# Reading a nanobody interface, swap by swap

The target is a pyridoxamine 5'-phosphate oxidase N-terminal domain-containing protein from Chloroflexota.

Target sequence: MKFQEIGNPTYIALETFRKSGEGVVTPVWVTAENGKLYVWTLANSGKAKRIRNNGRVRIAISDARGNPKSEWVEARARVLSDPAEDQKQRERLAKKYGWQFHLFNLMGRFSRNQADHVVLEITEA

Starting nanobody, numbered sequentially: QVQLQESGGGLVQAGGSLRLSCAASGSIDSSWVMGWYRQAPGKQRELLASILYSGRSFYADSVKDRFTISRDNAKNTVYLQINSLKPEDTAVYYCNSAKVRGDIIVEVYWGQGTQVTVSS

A model of the two together, with the target as the first chain:
């Protein structure tokens, strides 16, 4: 399965790797732009820390629980800390996920300090 | 599986109050967030308030001074007290139950809604 065939699904399963080589799979929200995928997450999340050490990732289209609905695709990820990109992803998430994004925002799960989040940019390996 | 039934809507004069109820059937635990939303014709569904199993509550800025969310875990019921009603509060009010896991919602149920109509 090719990276571009992932498209713009509701969820992906994102596998990131520990220094030991052990994979950790988490379901994530995702946005798509210009042939790339973007994941907005807490700066201190395990997935962000792992990607800073090792940019190799695997992705699959998934349900909300992380159960894969496609073959796994090898990819590369990097962490973006740019405040402009953070604001762009907030706007995209609000448009894509609607009431779900607003619920998390209301409960304070999304920090009002944009420096508390980072963007994971995912590209073809 | 969760089923939600709203009640308590109706016609009320501006300045009045209503208490909405959302009775839940099924297993609700600390992983579930309950909430109240509303939708006026031609508008998007608007989140008003949410409440955790613990009773911790959150409010949209537009209603935080007039609306109060509460829950009774023994009755498996969530309430919305809506005070100082204005004609612009006219909408169908929906109860929502959302199971949260990490940073996403993994399961969601909506009630059928209850109409609130505020006359001037």
């Amino acid at each position: 399965m090719k990276f571009q065939e992932i498209g713009n699904p509701t969820y992906i399963a994102l596998e990131t790797f520990r220094k030991s080589g052990e994979g950790v799979v988490t379901p994530v929200w995702v946005t798509a732009e210009n042939g790339k995928l973007y994941v907005w997450t807490l700066a201190n999340s395990g997935k962000a820390k792992r990607i800073r050490n090792n940019g190799r990732v695997r992705i699959a289209i998934s349900d909300a629980r992380g159960n894969p609905k496609s073959e796994w695709v090898e990819a590369r990820a990097r962490v973006l800390s740019d405040p402009a990109e953070d604001q762009k992803q907030r706007e995209r998430l609000a448009k894509k996920y609607g009431w779900q994004f607003h619920l998390f925002n209301l409960m304070g799960r999304f920090s009002r300090n944009q420096a508390d989040h980072v963007v994971l940019e995912i590209t073809e390996a | 599986q969760v089923q939600l039934q709203e009640s308590g809507g109706g016609l009320v004069q501006a300045g009045g109050s209503l208490r909405l109820s959302c009775a839940a059937s099924g297993s609700i635990d600390s992983s579930w967030v309950m909430g109240w939303y509303r939708q006026a014709p031609g508008k998007q569904r608007e989140l008003l308030a949410s409440i955790l199993y613990s009773g911790r509550s959150f409010y949209a800025d537009s209603v935080k001074d007039r609306f109060t969310i509460s829950r009774d875990n023994a009755k498996n019921t969530v309430y919305l007290q809506i005070n100082s009603l204005k004609p612009e509060d006219t909408a169908v009010y929906y109860c929502n139950s959302a199971k949260v896991r990490g940073d996403i919602i993994v399961e969601v149920y909506w009630g059928q809604g209850t109409q609130v109509t505020v006359s001037s």

Every structure here, and every gain, loss or tie in binding, is computed rather than measured.

## CDR2 and the target's helical surface

Problem: Categorise the binder swap Y59→H: affinity-enhancing, affinity-reducing or affinity-neutral.

Solution: Affinity-reducing, by prediction. Binder Y59 only grazes target L106, and histidine makes no lasting contact. Nearby, binder L47 loses target L103 and binder F58 loses target M107, although binder V100 picks up M107. The tyrosine may help by supporting its neighbours, and it stays.

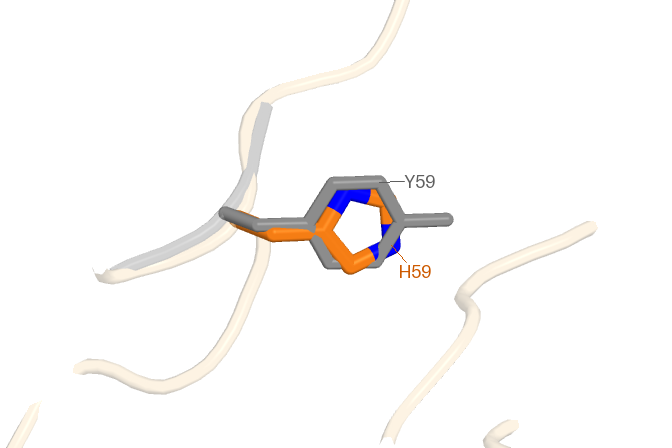
Y59→H, with the old binder overlaid on the new pose, the old side chain gray and the new one orange; target residues, blue in these close-ups, are too distant to appear. Dashes in these pictures mark polar contacts in a single prediction; the description keeps to bonds found in a majority of the models.

Problem: Is F58→I likely to make the binder stickier toward the target?

Solution: No, it is predicted to be much less sticky. Binder F58 lies against target L106 and M107. Isoleucine keeps L106 and trades M107 for R109 and F110. Despite the added partners, a branched chain may cover this surface less well than a flat ring. F58 stays.

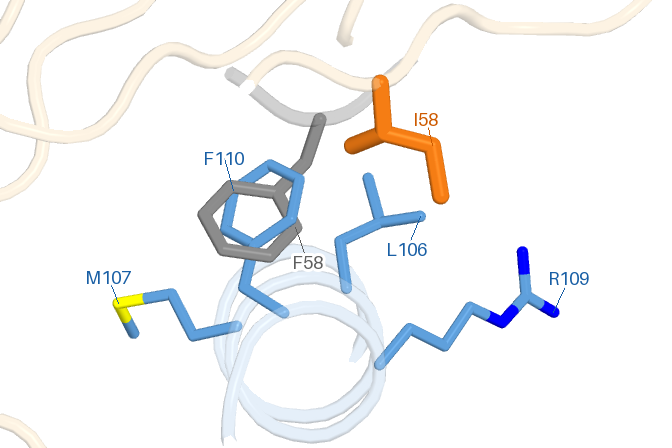
F58→I with target L106, M107, R109 and F110.

## CDR3 near target W99 and F104

Problem: Assess whether the V108→L variant is likely to gain or lose affinity.

Solution: It is predicted to lose a great deal. Binder V108 rests against target W99. With leucine, no reliable pose emerges, so its contacts are unknown. The longer side chain may crowd the tryptophan, and the swap is dropped.

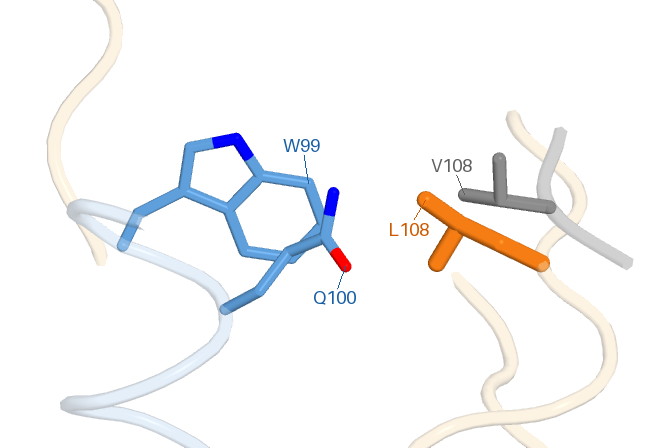
V108→L with target W99 and Q100.

Problem: Does V108→S improve complementarity at the interface?

Solution: Yes, predicted binding improves. Serine still touches target W99, and the backbone of binder V106 gains a hydrogen bond to target R65. Together with the leucine result, this suggests that a small side chain lets the loop settle. This variant becomes the working design.

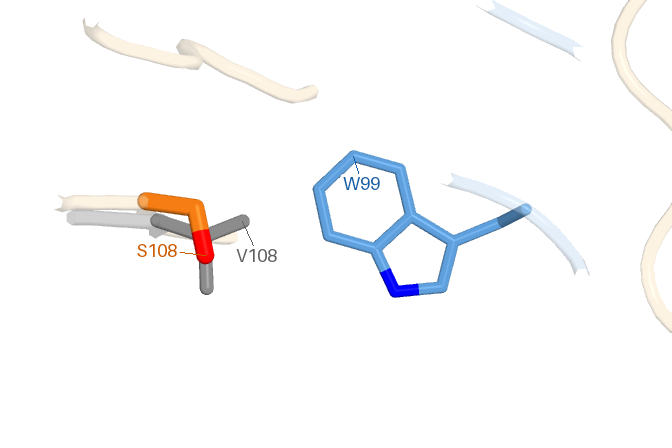
V108→S with target W99.

Problem: Does V100→E enhance affinity, reduce it or leave it alone?

Solution: It reduces predicted affinity. Like valine, the glutamate contacts target F104, and it adds a salt bridge to target R109. However, target R65 loses both its hydrogen bond to binder V106 and its salt bridge to binder E107. The new charge pair apparently cannot repay those losses and the cost of placing a charge on a nonpolar surface. V100 stays.

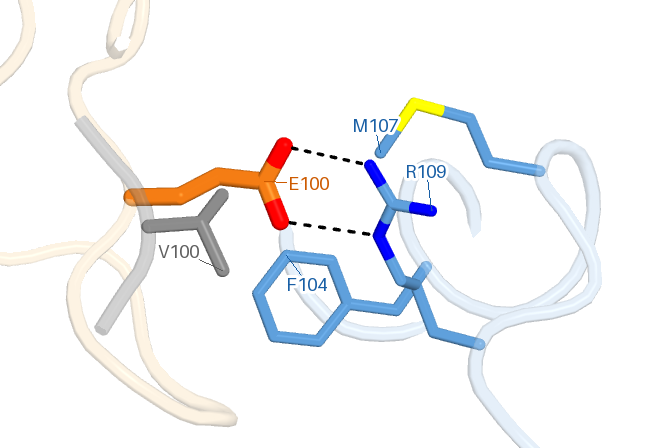
V100→E with target F104, M107 and R109.

## CDR2 against target L106 and M107

Problem: Is S50→I likely to make the binder stickier?

Solution: Yes, it is predicted to be stickier. Binder S50 hardly reaches target L103, L106 and M107, whereas isoleucine packs against the last two, plausibly filling a hydrophobic gap. Binder F58 gains target F110, binder D61 forms a salt bridge with target R109, and binder D103 hydrogen-bonds to target T41. Some packing elsewhere and the backbone bond to target R65 are lost. I50 joins S108 in the working design.

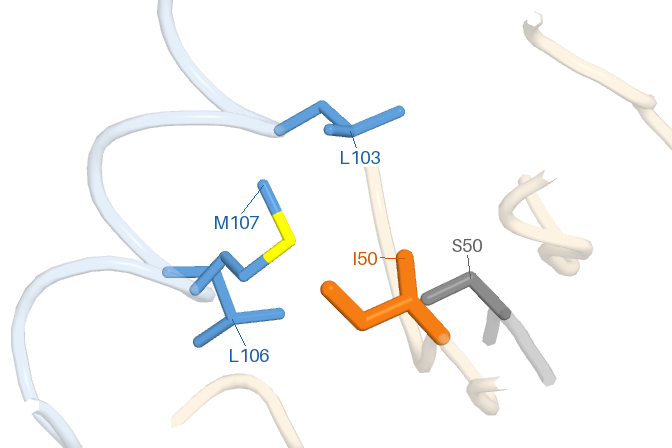
S50→I with target L103, L106 and M107.

Problem: Is the F58→N variant likely to gain or lose affinity?

Solution: It is expected to lose affinity. Asparagine touches target L106 and F110, just as phenylalanine does, but offers them a smaller, polar surface. Farther away, binder I105 loses its contacts with target Y11 and W29. Since neither isoleucine nor asparagine substitutes well, the aromatic ring seems to matter, and it is kept.

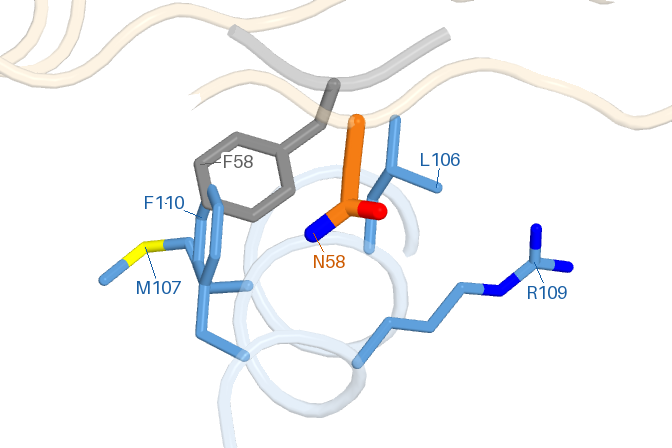
F58→N with target L106, M107, R109 and F110.

## CDR3 across the target's strands and helices

Problem: Does I105→V improve the fit to the target?

Solution: No, predicted binding is about the same. Binder I105 contacts target W29, W99, Q100 and F104, and its backbone hydrogen-bonds to target Y11. Valine keeps only W29 and Q100. The contacts do not explain why this costs so little. The working design retains I105.

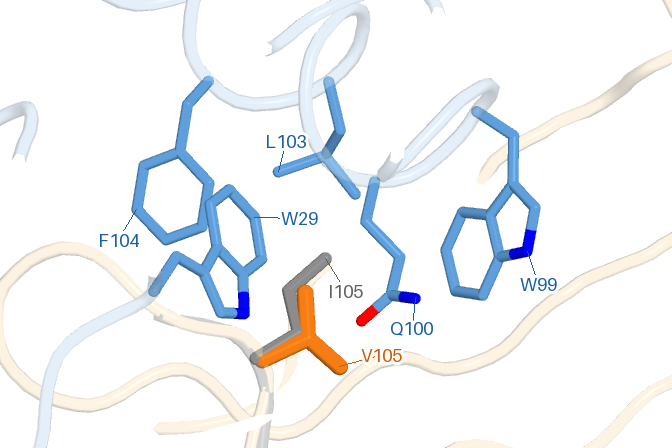
I105→V with target W29, W99, Q100, L103 and F104.

Problem: Categorise I104→V: affinity-enhancing, affinity-reducing or affinity-neutral.

Solution: Affinity-reducing, in the model. Binder I104 spans target Y11, P27, V28 and W29, while valine reaches only Y11. Among other shifts, binder D103 loses a hydrogen bond to the backbone of target L42. Isoleucine's extra carbon probably helps seat the loop, so I104 stays.

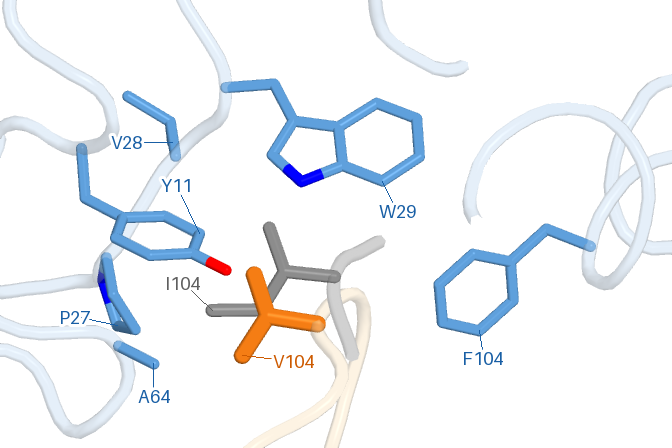
I104→V with target Y11, P27, V28, W29, A64 and F104.

Problem: Is A98→Y likely to make the binder stickier?

Solution: No, it is predicted to be far less sticky. Binder A98 sits against target W99, and the tyrosine variant yields no trustworthy pose. A space suited to a methyl group probably cannot hold a ring. The swap is set aside.

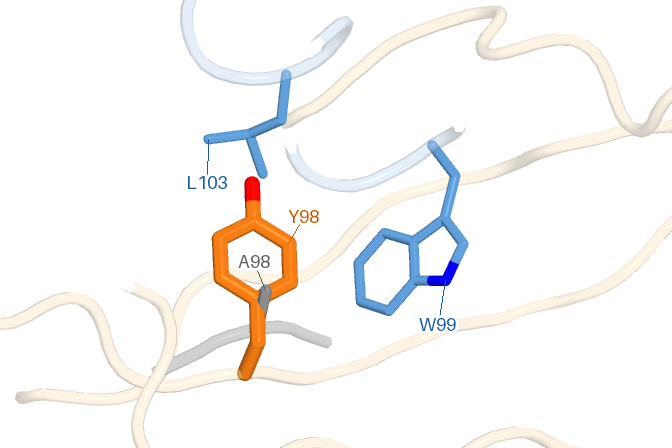
A98→Y with target W99 and L103.

Problem: Assess whether the D103→E variant is likely to gain or lose affinity.

Solution: It is predicted to gain affinity. Binder D103 forms a salt bridge with target K47 and hydrogen bonds to target T41, H117 and the backbone of L42. Glutamate keeps all but the H117 bond and adds packing against L42. Its extra length may seat the charge more comfortably, even though binder I105 loses target Y11 and W29. E103 enters the working design.

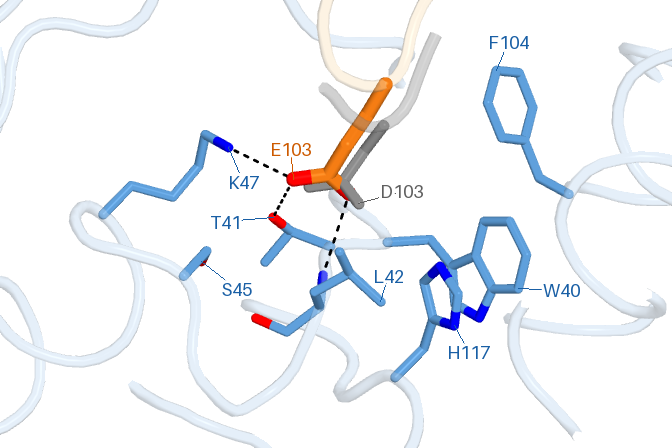
D103→E with target T41, L42, K47 and H117 among the residues drawn.

## The margin of CDR2

Problem: Does L52→F improve complementarity at the interface?

Solution: No, predicted binding worsens. Binder L52 only brushes target M107. Phenylalanine packs against it, as do binder V33 and V100, but binder F58 loses its hold on that methionine. The new ring may displace a more useful contact, so L52 stays.

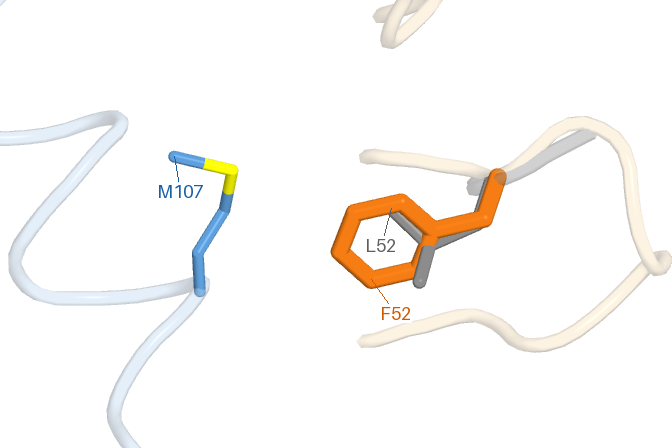
L52→F with target M107.

Problem: Is S57→R affinity-enhancing, affinity-reducing or affinity-neutral?

Solution: It is predicted to be roughly neutral. Neither serine nor arginine makes a persistent contact with the target, so the added charge appears to have no partner. The working design keeps S57.

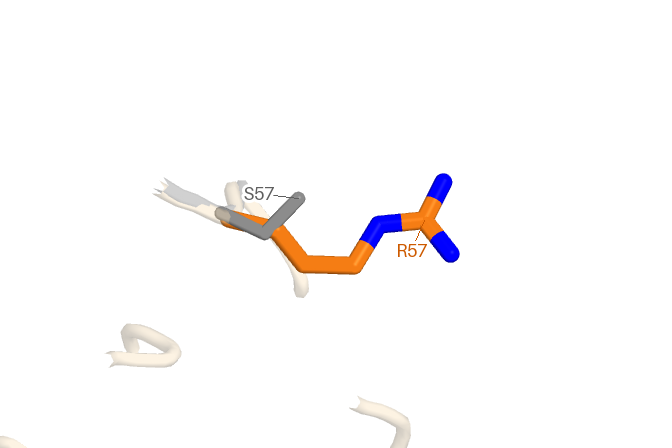
S57→R, with no target residue near enough to draw.

## CDR3 from base to tip

Problem: Is A98→D likely to make the binder stickier?

Solution: No, the prediction is much weaker binding. Aspartate still touches target W99, but binder N96 and S108 both lose contact with it. A carboxylate here is probably costly to shield from water and disturbs the surrounding packing. With tyrosine also disfavored, the site appears to need something small and uncharged, and A98 stays.

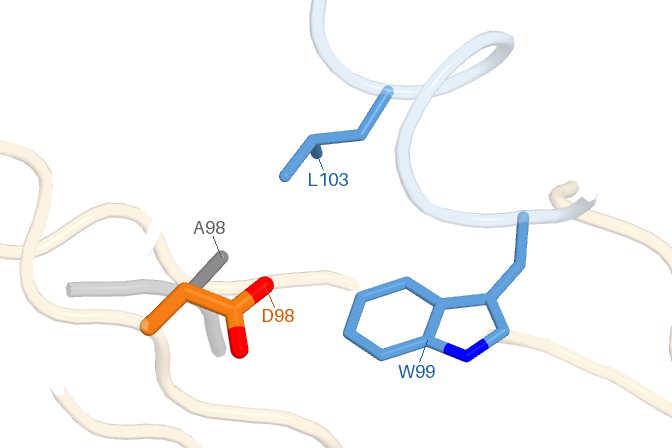
A98→D with target W99 and L103.

Problem: Is the G102→V variant likely to gain or lose affinity?

Solution: It is expected to lose affinity. Both residues only skim target F104, so contacts do not account for the decline. Glycine may permit a backbone turn that valine resists. G102 is retained.

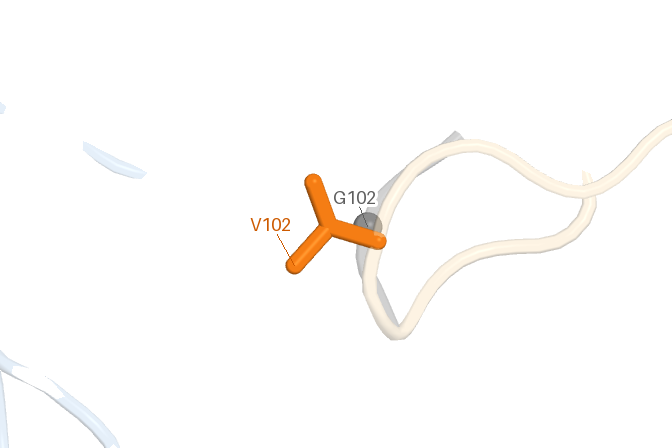
G102→V, with no target residue close enough to show.

Problem: Does I105→F improve the fit to the target?

Solution: No, predicted binding worsens sharply. Phenylalanine keeps isoleucine's contacts with target W99, Q100 and F104 and adds L103, but neighbouring binder I104 loses target V28. Given that valine is tolerated, the ring may be too bulky and push the loop out of place. I105 stays.

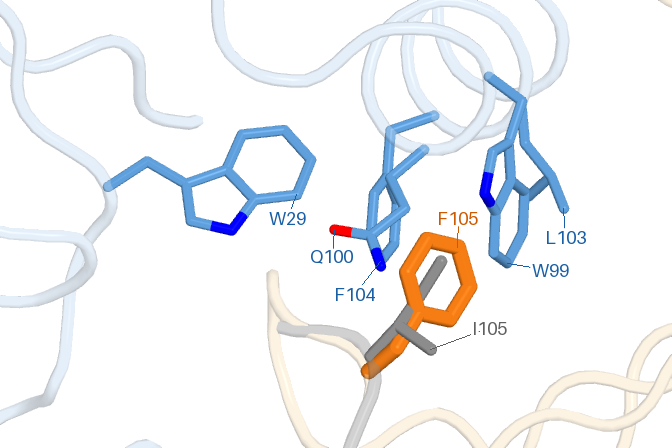
I105→F with target W29, W99, Q100, L103 and F104.

Problem: Categorise E103→K: affinity-enhancing, affinity-reducing or affinity-neutral.

Solution: Strongly affinity-reducing, by prediction. Glutamate's links to target T41, L42 and K47 vanish, and lysine instead touches target F104 and hydrogen-bonds to H117. Binder I104 also loses target Y11 and V28. A positive charge probably cannot settle beside target K47, so E103 is kept.

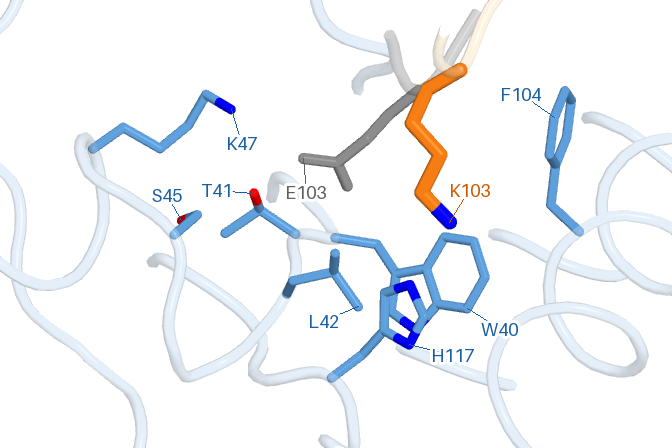
E103→K with target T41, L42, K47, F104 and H117 among the residues drawn.

## What the target wants

The best design carries S50→I, D103→E and V108→S. It is predicted to bind far better than the starting nanobody, with a confidently modelled interface.

Final sequence: QVQLQESGGGLVQAGGSLRLSCAASGSIDSSWVMGWYRQAPGKQRELLAIILYSGRSFYADSVKDRFTISRDNAKNTVYLQINSLKPEDTAVYYCNSAKVRGEIIVESYWGQGTQVTVSS

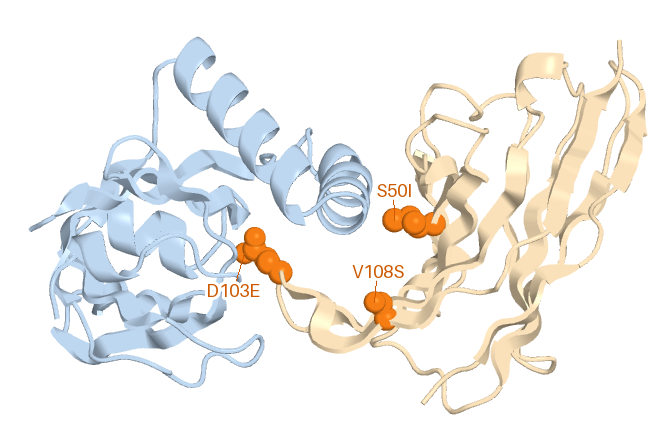
The whole final complex, with the target pale blue, the binder pale orange and the side chains that differ from the start as orange spheres.

The predictions favor hydrophobic cover for target L106, M107 and F110, supplied by isoleucine at binder position 50 and an aromatic ring at 58. Binder D61 pairs with nearby target R109. Target W99 is surrounded by binder Y37, N96, A98, I105, S108 and W110, and here the favored choices are small, uncharged residues at 98 and 108.

Along CDR3, the predictions favor valine at 100 against target F104, glycine at 102, and an acid at 103, preferably glutamate, to meet target T41, L42 and K47. Binder position 104 does best with isoleucine's reach across target Y11, P27, V28 and W29, while 105 accepts isoleucine or valine.

They disfavor added bulk at binder positions 52, 98, 102, 105 and 108, an acid at 98 or 100, a positive charge at 103, and replacement of F58 or Y59 by the residues tried. An extra contact, even a salt bridge, does not by itself promise better predicted binding.